The binder covers a largely helical surface of a Flavobacteriaceae carrier domain-containing protein, where a patch of leucine, methionine and tyrosine side chains is bordered by acidic residues. The binder is an antibody Fv. All structures and binding outcomes described here are computed predictions, and none has been measured.

Target sequence: MEITEKNLKEILKKSYHGDLDEIEMTSELSQIVDSLDMLDFYMHLEETYEIQIPDEDVDKLKTFQDVKQYIEEKLN

Starting Fv: VH: EVQLQQSGAELVRPGALVKLSCKASGFTLTSDNLHWVKQRPEQGLELIGWIRPSLGRIIYDPKFQDKASITADTSSNTAYLQLSSLTSEDTAVYYCARLDKHGIYYWGQGTTLTVSS VL: DIKMTQSPSSMSASLGESVTITCKASRDSFMGLSWYQQKPWKSPKTLIYYFDNLADGVPSRFSGSGSGQDYSLTISSLESDDTATYYCLQWGYMTLTFGSGTKLELK

Numbering is sequential along each chain. Binder residues are marked VH or VL, and unmarked residues belong to the target. Each mutant is made from and compared with the current lead, initially the starting Fv.

## VH R52E/VL M31H

VH Arg52 forms a salt bridge with Asp40 and touches Met43, while VL Met31 rests against Ser35, Met38, Leu39 and Tyr42. With both mutations in place, predicted binding is far worse. No reliable pose emerges, but glutamate may repel Asp40, and histidine may suit the nonpolar patch poorly.

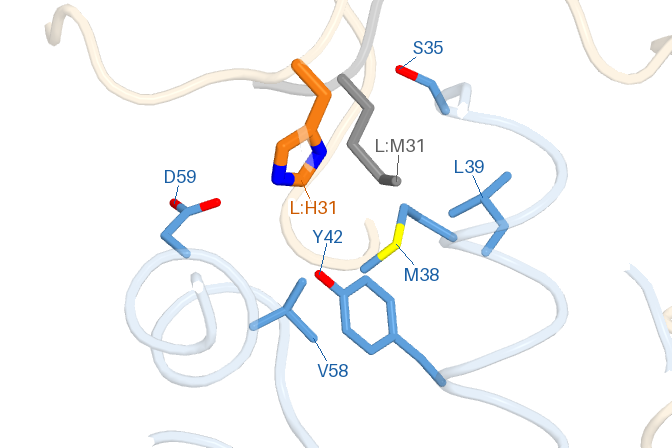
VL M31H overlaid on the earlier pose near Ser35, Met38, Leu39 and Tyr42, with the old side chain gray, the new one orange and target residues blue. Throughout, dashed lines are the polar contacts of just the one model drawn; the description keeps to bonds found in a majority of the models.

## VH W50Y/VL Y93H

VH Trp50 contacts Met43. VL Tyr93 lies among Leu39, Tyr42, Met43, Ile53 and Val58 and hydrogen-bonds to Glu46. Bearing these mutations, the Fv is expected to bind less strongly. Its placement is uncertain, though smaller rings probably bury less nonpolar surface.

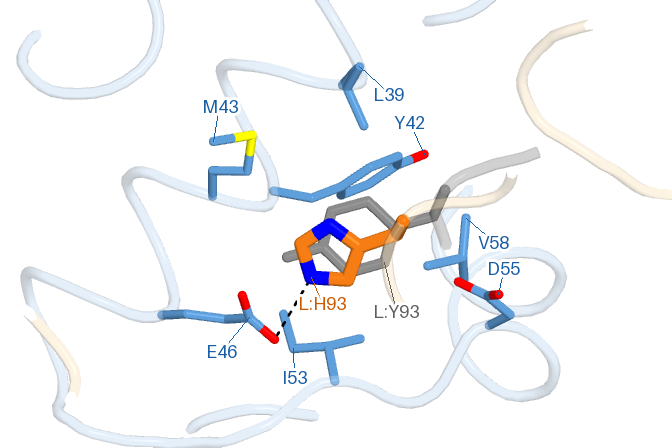
VL Y93H near Leu39, Tyr42, Met43 and Glu46.

## VH R52N/L99W

VH Arg52 pairs with Asp40, and VH Leu99 grazes Leu36 and Leu39. With both replaced, computed affinity falls. The pose is unresolved, and either the lost charge or tryptophan's bulk could be responsible.

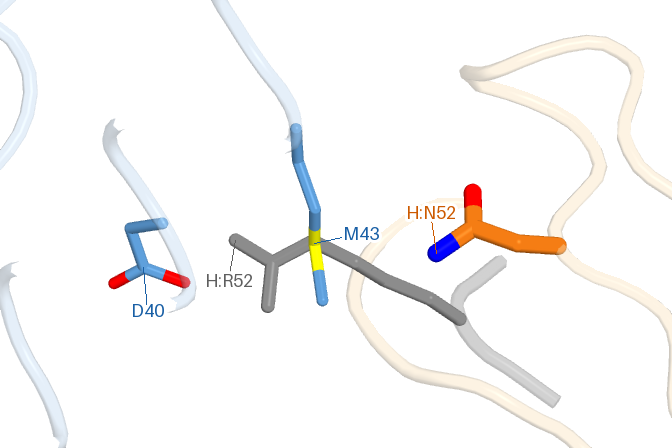
VH R52N beside Asp40 and Met43.

## VH D100V/VL Y93T

VH Asp100 only brushes Leu36, whereas VL Tyr93 spans the hydrophobic patch. This mutant's predicted affinity trails the current lead's by a wide margin. No dependable complex forms in the model, plausibly because threonine cannot fill the ring's space.

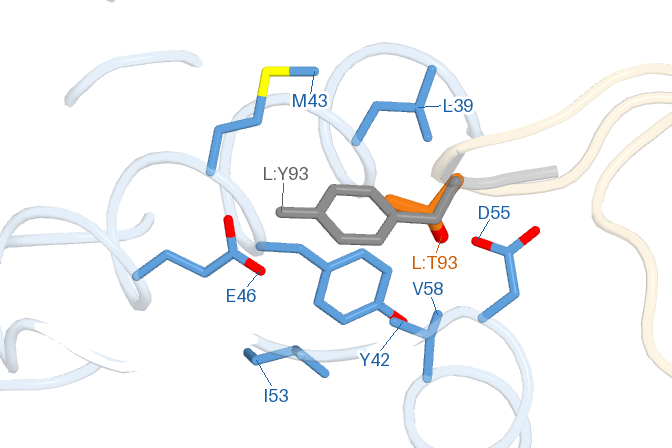
VL Y93T overlaid on the earlier pose near Tyr42, Glu46 and Ile53.

## VL R27L/S29D

VL Arg27 makes a salt bridge with Asp59, which VL Ser29 also touches. These mutations sharply lower modelled affinity. The binding mode is unclear, but removing a positive charge and adding a negative one beside Asp59 likely creates repulsion.

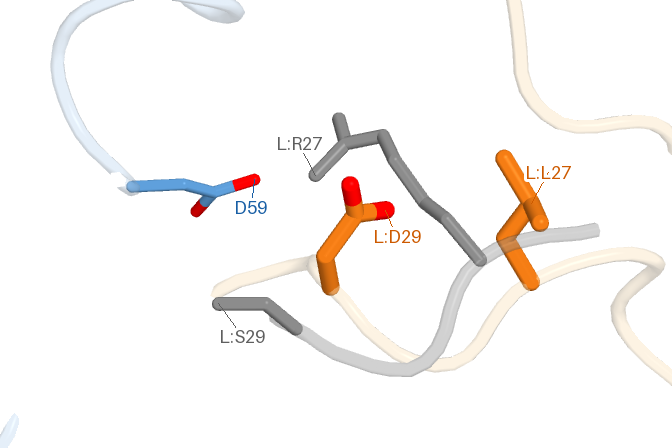
VL R27L/S29D beside Asp59.

## VL S29K/Y93F

VL Ser29 sits against Asp59, and the VL Tyr93 hydroxyl bonds to Glu46. With this pair in place, the Fv is predicted to bind worse. Phenylalanine keeps the packing but loses the hydrogen bond, lysine finds no stable partner, and VH Leu55 gains contact with Glu47. The missing hydroxyl is a plausible cause, though not isolated.

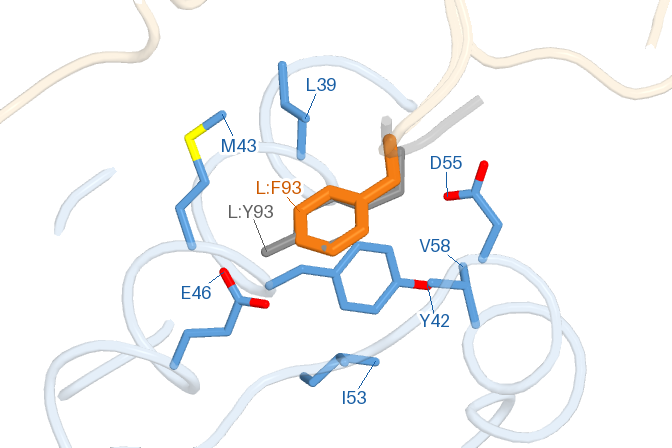
VL Y93F near Tyr42, Met43 and Glu46.

## VL Y93W

VL Tyr93, with its hydrophobic contacts and Glu46 bond, now changes alone. Bearing tryptophan, the Fv binds less strongly in the prediction. It has no well-defined pose, suggesting that the site favors tyrosine's shape and hydroxyl over aromatic bulk.

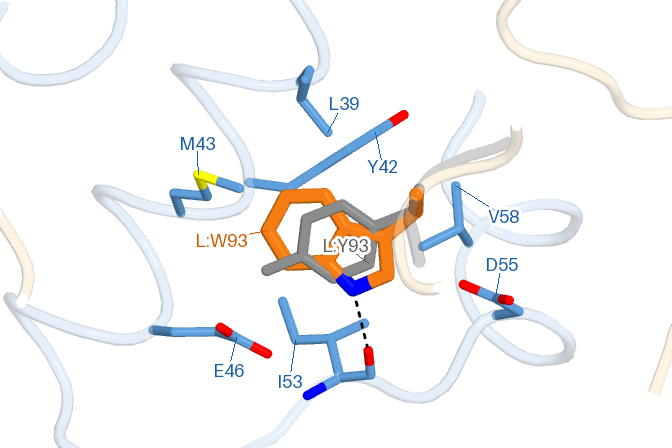
VL Y93W near Tyr42, Glu46 and Val58.

## VL G92L

VL Gly92 makes only marginal contact with Leu39. With leucine introduced, computed affinity rises greatly, and this mutant becomes the current lead. VL Leu92 lies against Asp55, while VH Trp50, VH Leu55 and VH Arg57 gain contacts with Leu39, Asp40 and Met43, respectively. Replacing glycine may stiffen the loop and seat the whole Fv more closely.

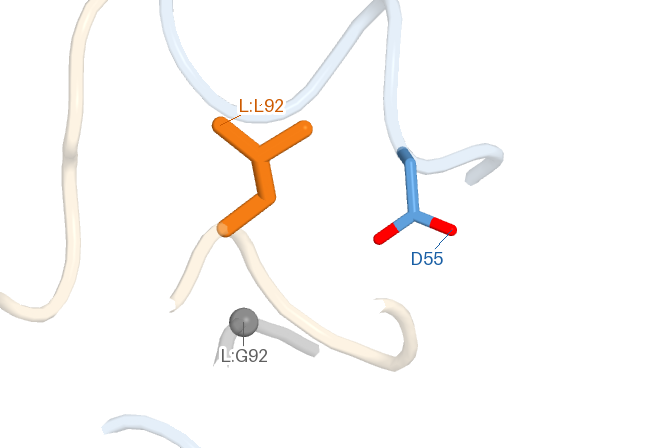
VL G92L beside Asp55.

## VL T95P

VL Thr95 hydrogen-bonds to Asp55 through both backbone and side chain. The affinity expected with proline is far below the current lead's. No convincing pose remains, probably because proline has neither the amide hydrogen nor the hydroxyl for those bonds.

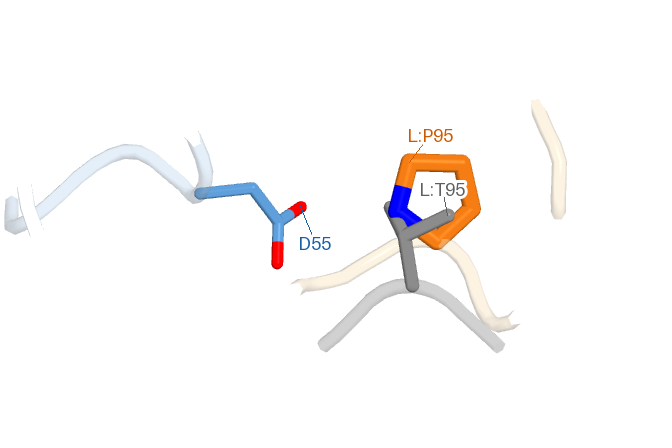
VL T95P overlaid on the earlier pose beside Asp55.

## VH L99I

VH Leu99 lightly touches Leu36. The mutation lowers predicted affinity. Isoleucine makes no persistent contact, and VL Tyr50 loses a hydrogen bond to the Ser30 backbone. Branching nearer the main chain may shift neighboring loops.

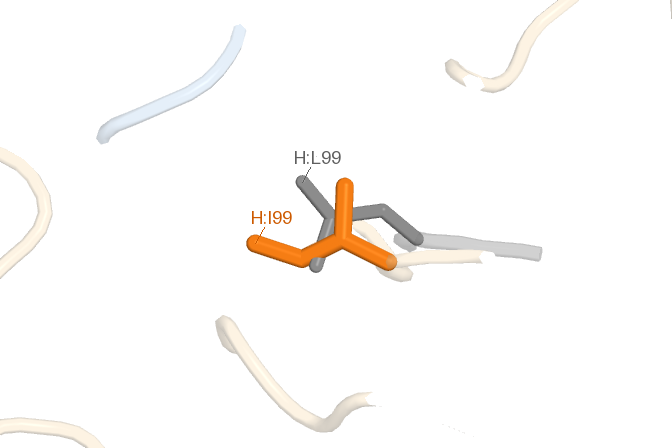
VH L99I, with no target residue close enough to draw.

## VH R52Y/VL F30M

VH Arg52 pairs with Asp40, and VL Phe30 contacts Met38, Tyr42, Val58, Leu61 and Lys62. With both mutations in place, modelled binding is better, making this the current lead. VH Tyr52 hydrogen-bonds to Asp40 and leans on Met43, while VL Met30 meets Val58, Asp59 and Lys62. VH Leu55 trades Asp40 for His44, and VL Tyr50 loses its Ser30 bond. Tyrosine may suit this boundary between acidic and nonpolar surface, but either mutation could supply the gain.

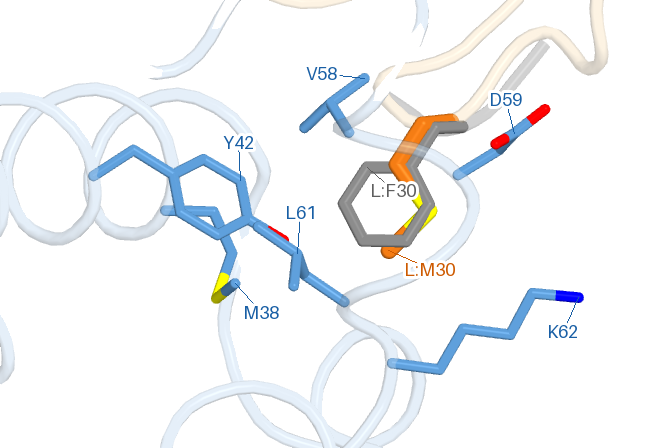
VL F30M near Val58, Asp59 and Lys62.

## VL D28S

VL Asp28 lies near the like-charged Asp59. Bearing serine, the Fv is expected to bind with roughly unchanged strength, and the mutation is not kept. Serine has no lasting contact, so any relief of repulsion appears small or offset.

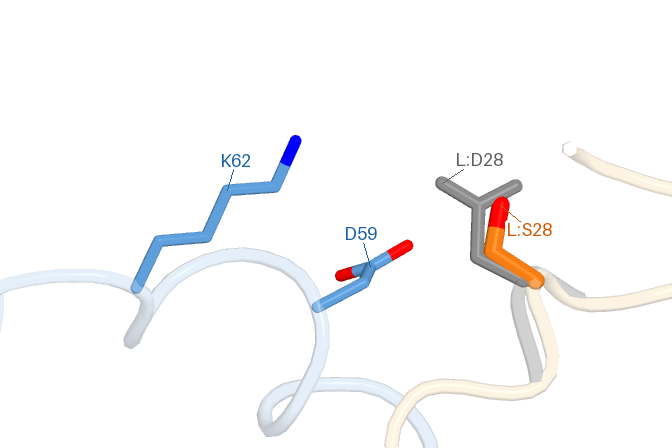
VL D28S near Asp59 and Lys62.

## VH Y52M/VL L92N

VH Tyr52 engages Asp40 and Met43, and VL Leu92 rests on Asp55. With both replaced, computed affinity falls steeply. Methionine keeps only the Met43 contact, and asparagine scarcely reaches Asp55. VH Leu55 leaves His44, and VL Tyr93 loses a backbone bond to Asp55. Loosening two anchor points probably explains the drop.

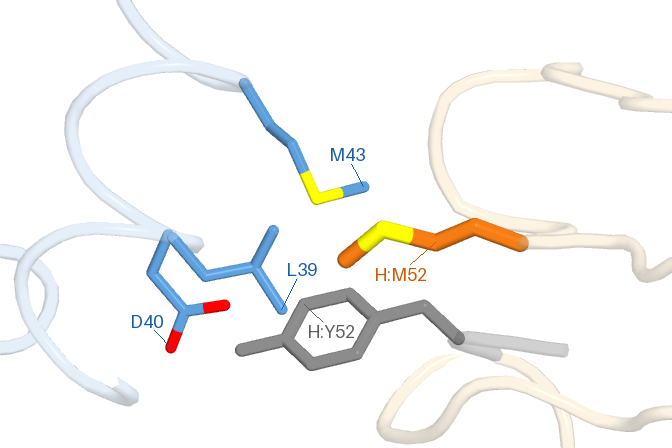
VH Y52M near Leu39, Asp40 and Met43.

## VH L99K/VL T95N

VH Leu99 skims Leu36, and VL Thr95 bonds to Asp55. The mutant's predicted affinity falls far short of the current lead's. Asparagine preserves the bonds and lysine still skims Leu36, but VL Arg27 loses its Asp59 salt bridge. These contacts hardly explain so large an effect; partial burial of the lysine charge might.

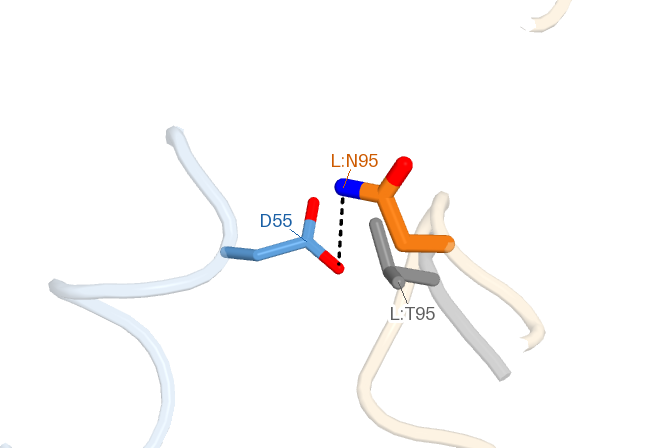
VL T95N beside Asp55.

## VL Y50H/Y93M

VL Tyr50 grazes Ser30 and Ser35, while VL Tyr93 covers the hydrophobic patch and bonds to Glu46 and Asp55. The mutations greatly lower modelled affinity. Histidine just reaches Ser35. Methionine loses both bonds and the Leu39 and Met43 contacts, which pass to VL Met94, apparently without making up for the tyrosine.

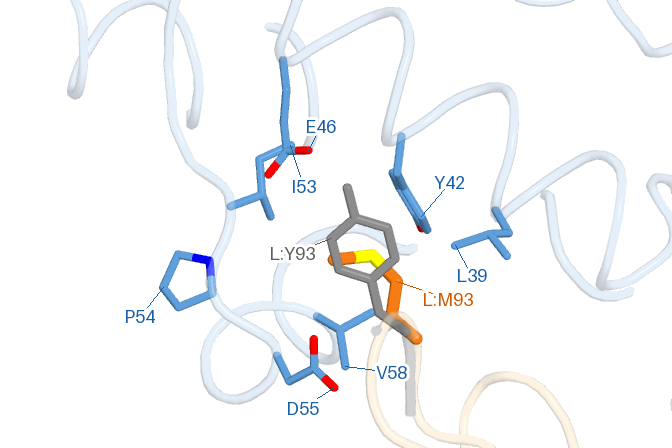
VL Y93M near Tyr42, Ile53, Asp55 and Val58.

## VH S54K/VL M94L

VH Ser54 has no consistent target contact, and VL Met94 bonds to Asp55 through its backbone. With these mutations in place, the Fv is predicted to bind better and becomes the current lead. VH Lys54 forms a salt bridge with Asp40, VH Leu55 regains contact there, and VL Leu94 keeps the backbone bond. The new charge pair is the likelier cause, although neither mutation is tested alone.

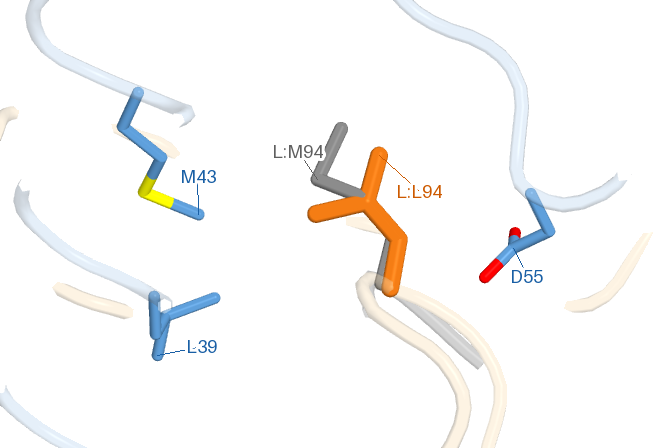
VL M94L near Leu39, Met43 and Asp55.

## VH N33F/VL M31F

VH Asn33 brushes Leu36. VL Met31 contacts Met38, Leu39 and Tyr42 and makes a backbone bond to Ser35. Bearing both phenylalanines, the Fv is expected to bind less strongly. VH Phe33 covers Leu36, Leu39 and Met43, while VL Phe31 keeps its packing but loses the bond. VH Trp50 and VH Tyr52 lose Leu39, suggesting that the added bulk displaces existing contacts.

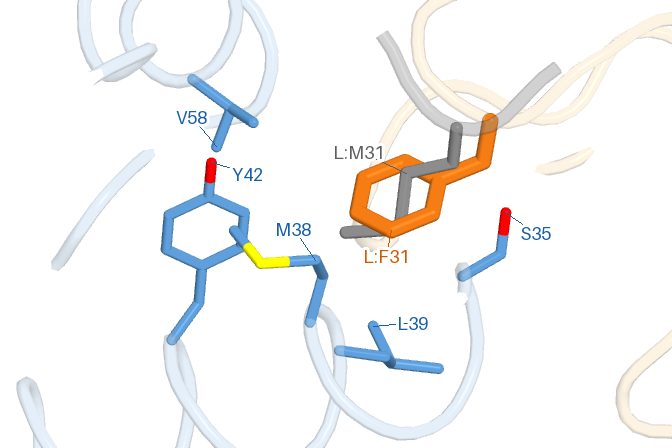
VL M31F near Ser35, Met38, Leu39 and Tyr42.

## VH N33F/VL T95S

VH Asn33 sits at the edge of Leu36, and VL Thr95 bonds to Asp55. With these mutations introduced, computed affinity falls. Serine keeps the bonds, and VH Phe33 again covers Leu36, Leu39 and Met43. However, VH Tyr52 loses Leu39, VH Leu55 loses Asp40, and VL Asp28 loses a salt bridge with Lys62. Crowding by VH Phe33 would fit both mutants that carry it, though neither isolates it.

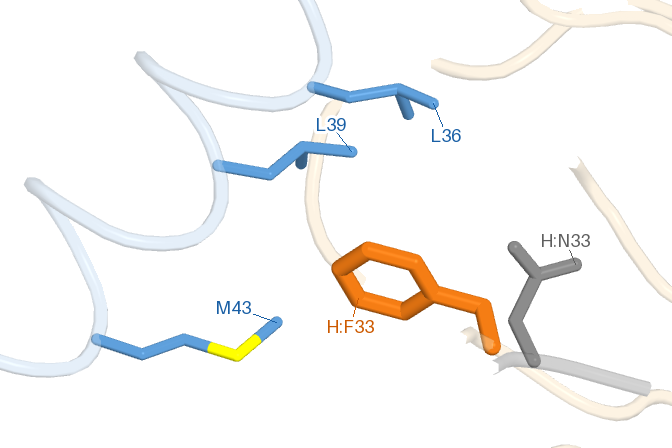
VH N33F near Leu36, Leu39 and Met43.

## The resulting interface

The best design carries VH R52Y/S54K and VL F30M/G92L/M94L. It has a confidently modelled interface and is predicted to bind far better than the starting Fv.

Final Fv: VH: EVQLQQSGAELVRPGALVKLSCKASGFTLTSDNLHWVKQRPEQGLELIGWIYPKLGRIIYDPKFQDKASITADTSSNTAYLQLSSLTSEDTAVYYCARLDKHGIYYWGQGTTLTVSS VL: DIKMTQSPSSMSASLGESVTITCKASRDSMMGLSWYQQKPWKSPKTLIYYFDNLADGVPSRFSGSGSGQDYSLTISSLESDDTATYYCLQWLYLTLTFGSGTKLELK

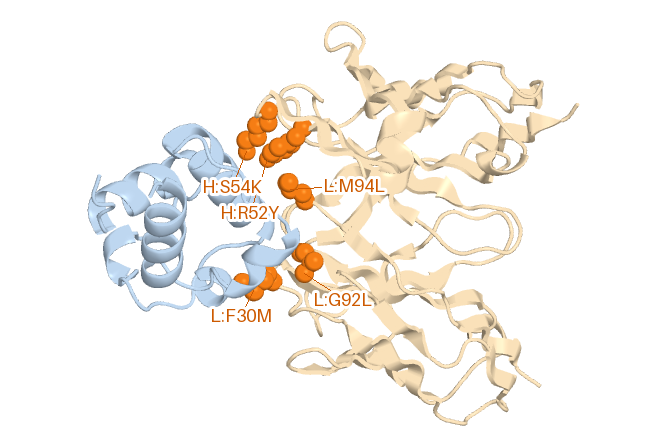
The final complex, with the target pale blue, the binder pale orange and side chains that differ from the start as orange spheres.

The predictions favor tyrosine at VL 93, covering the hydrophobic patch while bonding to Glu46, with VL Met31, VL Trp91 and VH Trp50 completing the packing around Leu39. At Asp55, they favor leucine at VL 92 and backbone hydrogen bonds from VL 93 to 95. Along the acidic border, they favor donors and positive charges: VH Tyr52 and VH Lys54 at Asp40, and VH Arg57 at Glu46.

They disfavor proline at VL 95 and every tested replacement of VL Tyr93 or VH Leu99. On the weaker evidence of paired mutations, they also argue against new acidic side chains facing Asp40 or Asp59, and against a bulky ring at VH 33, which appears to gain contacts at its neighbors' expense.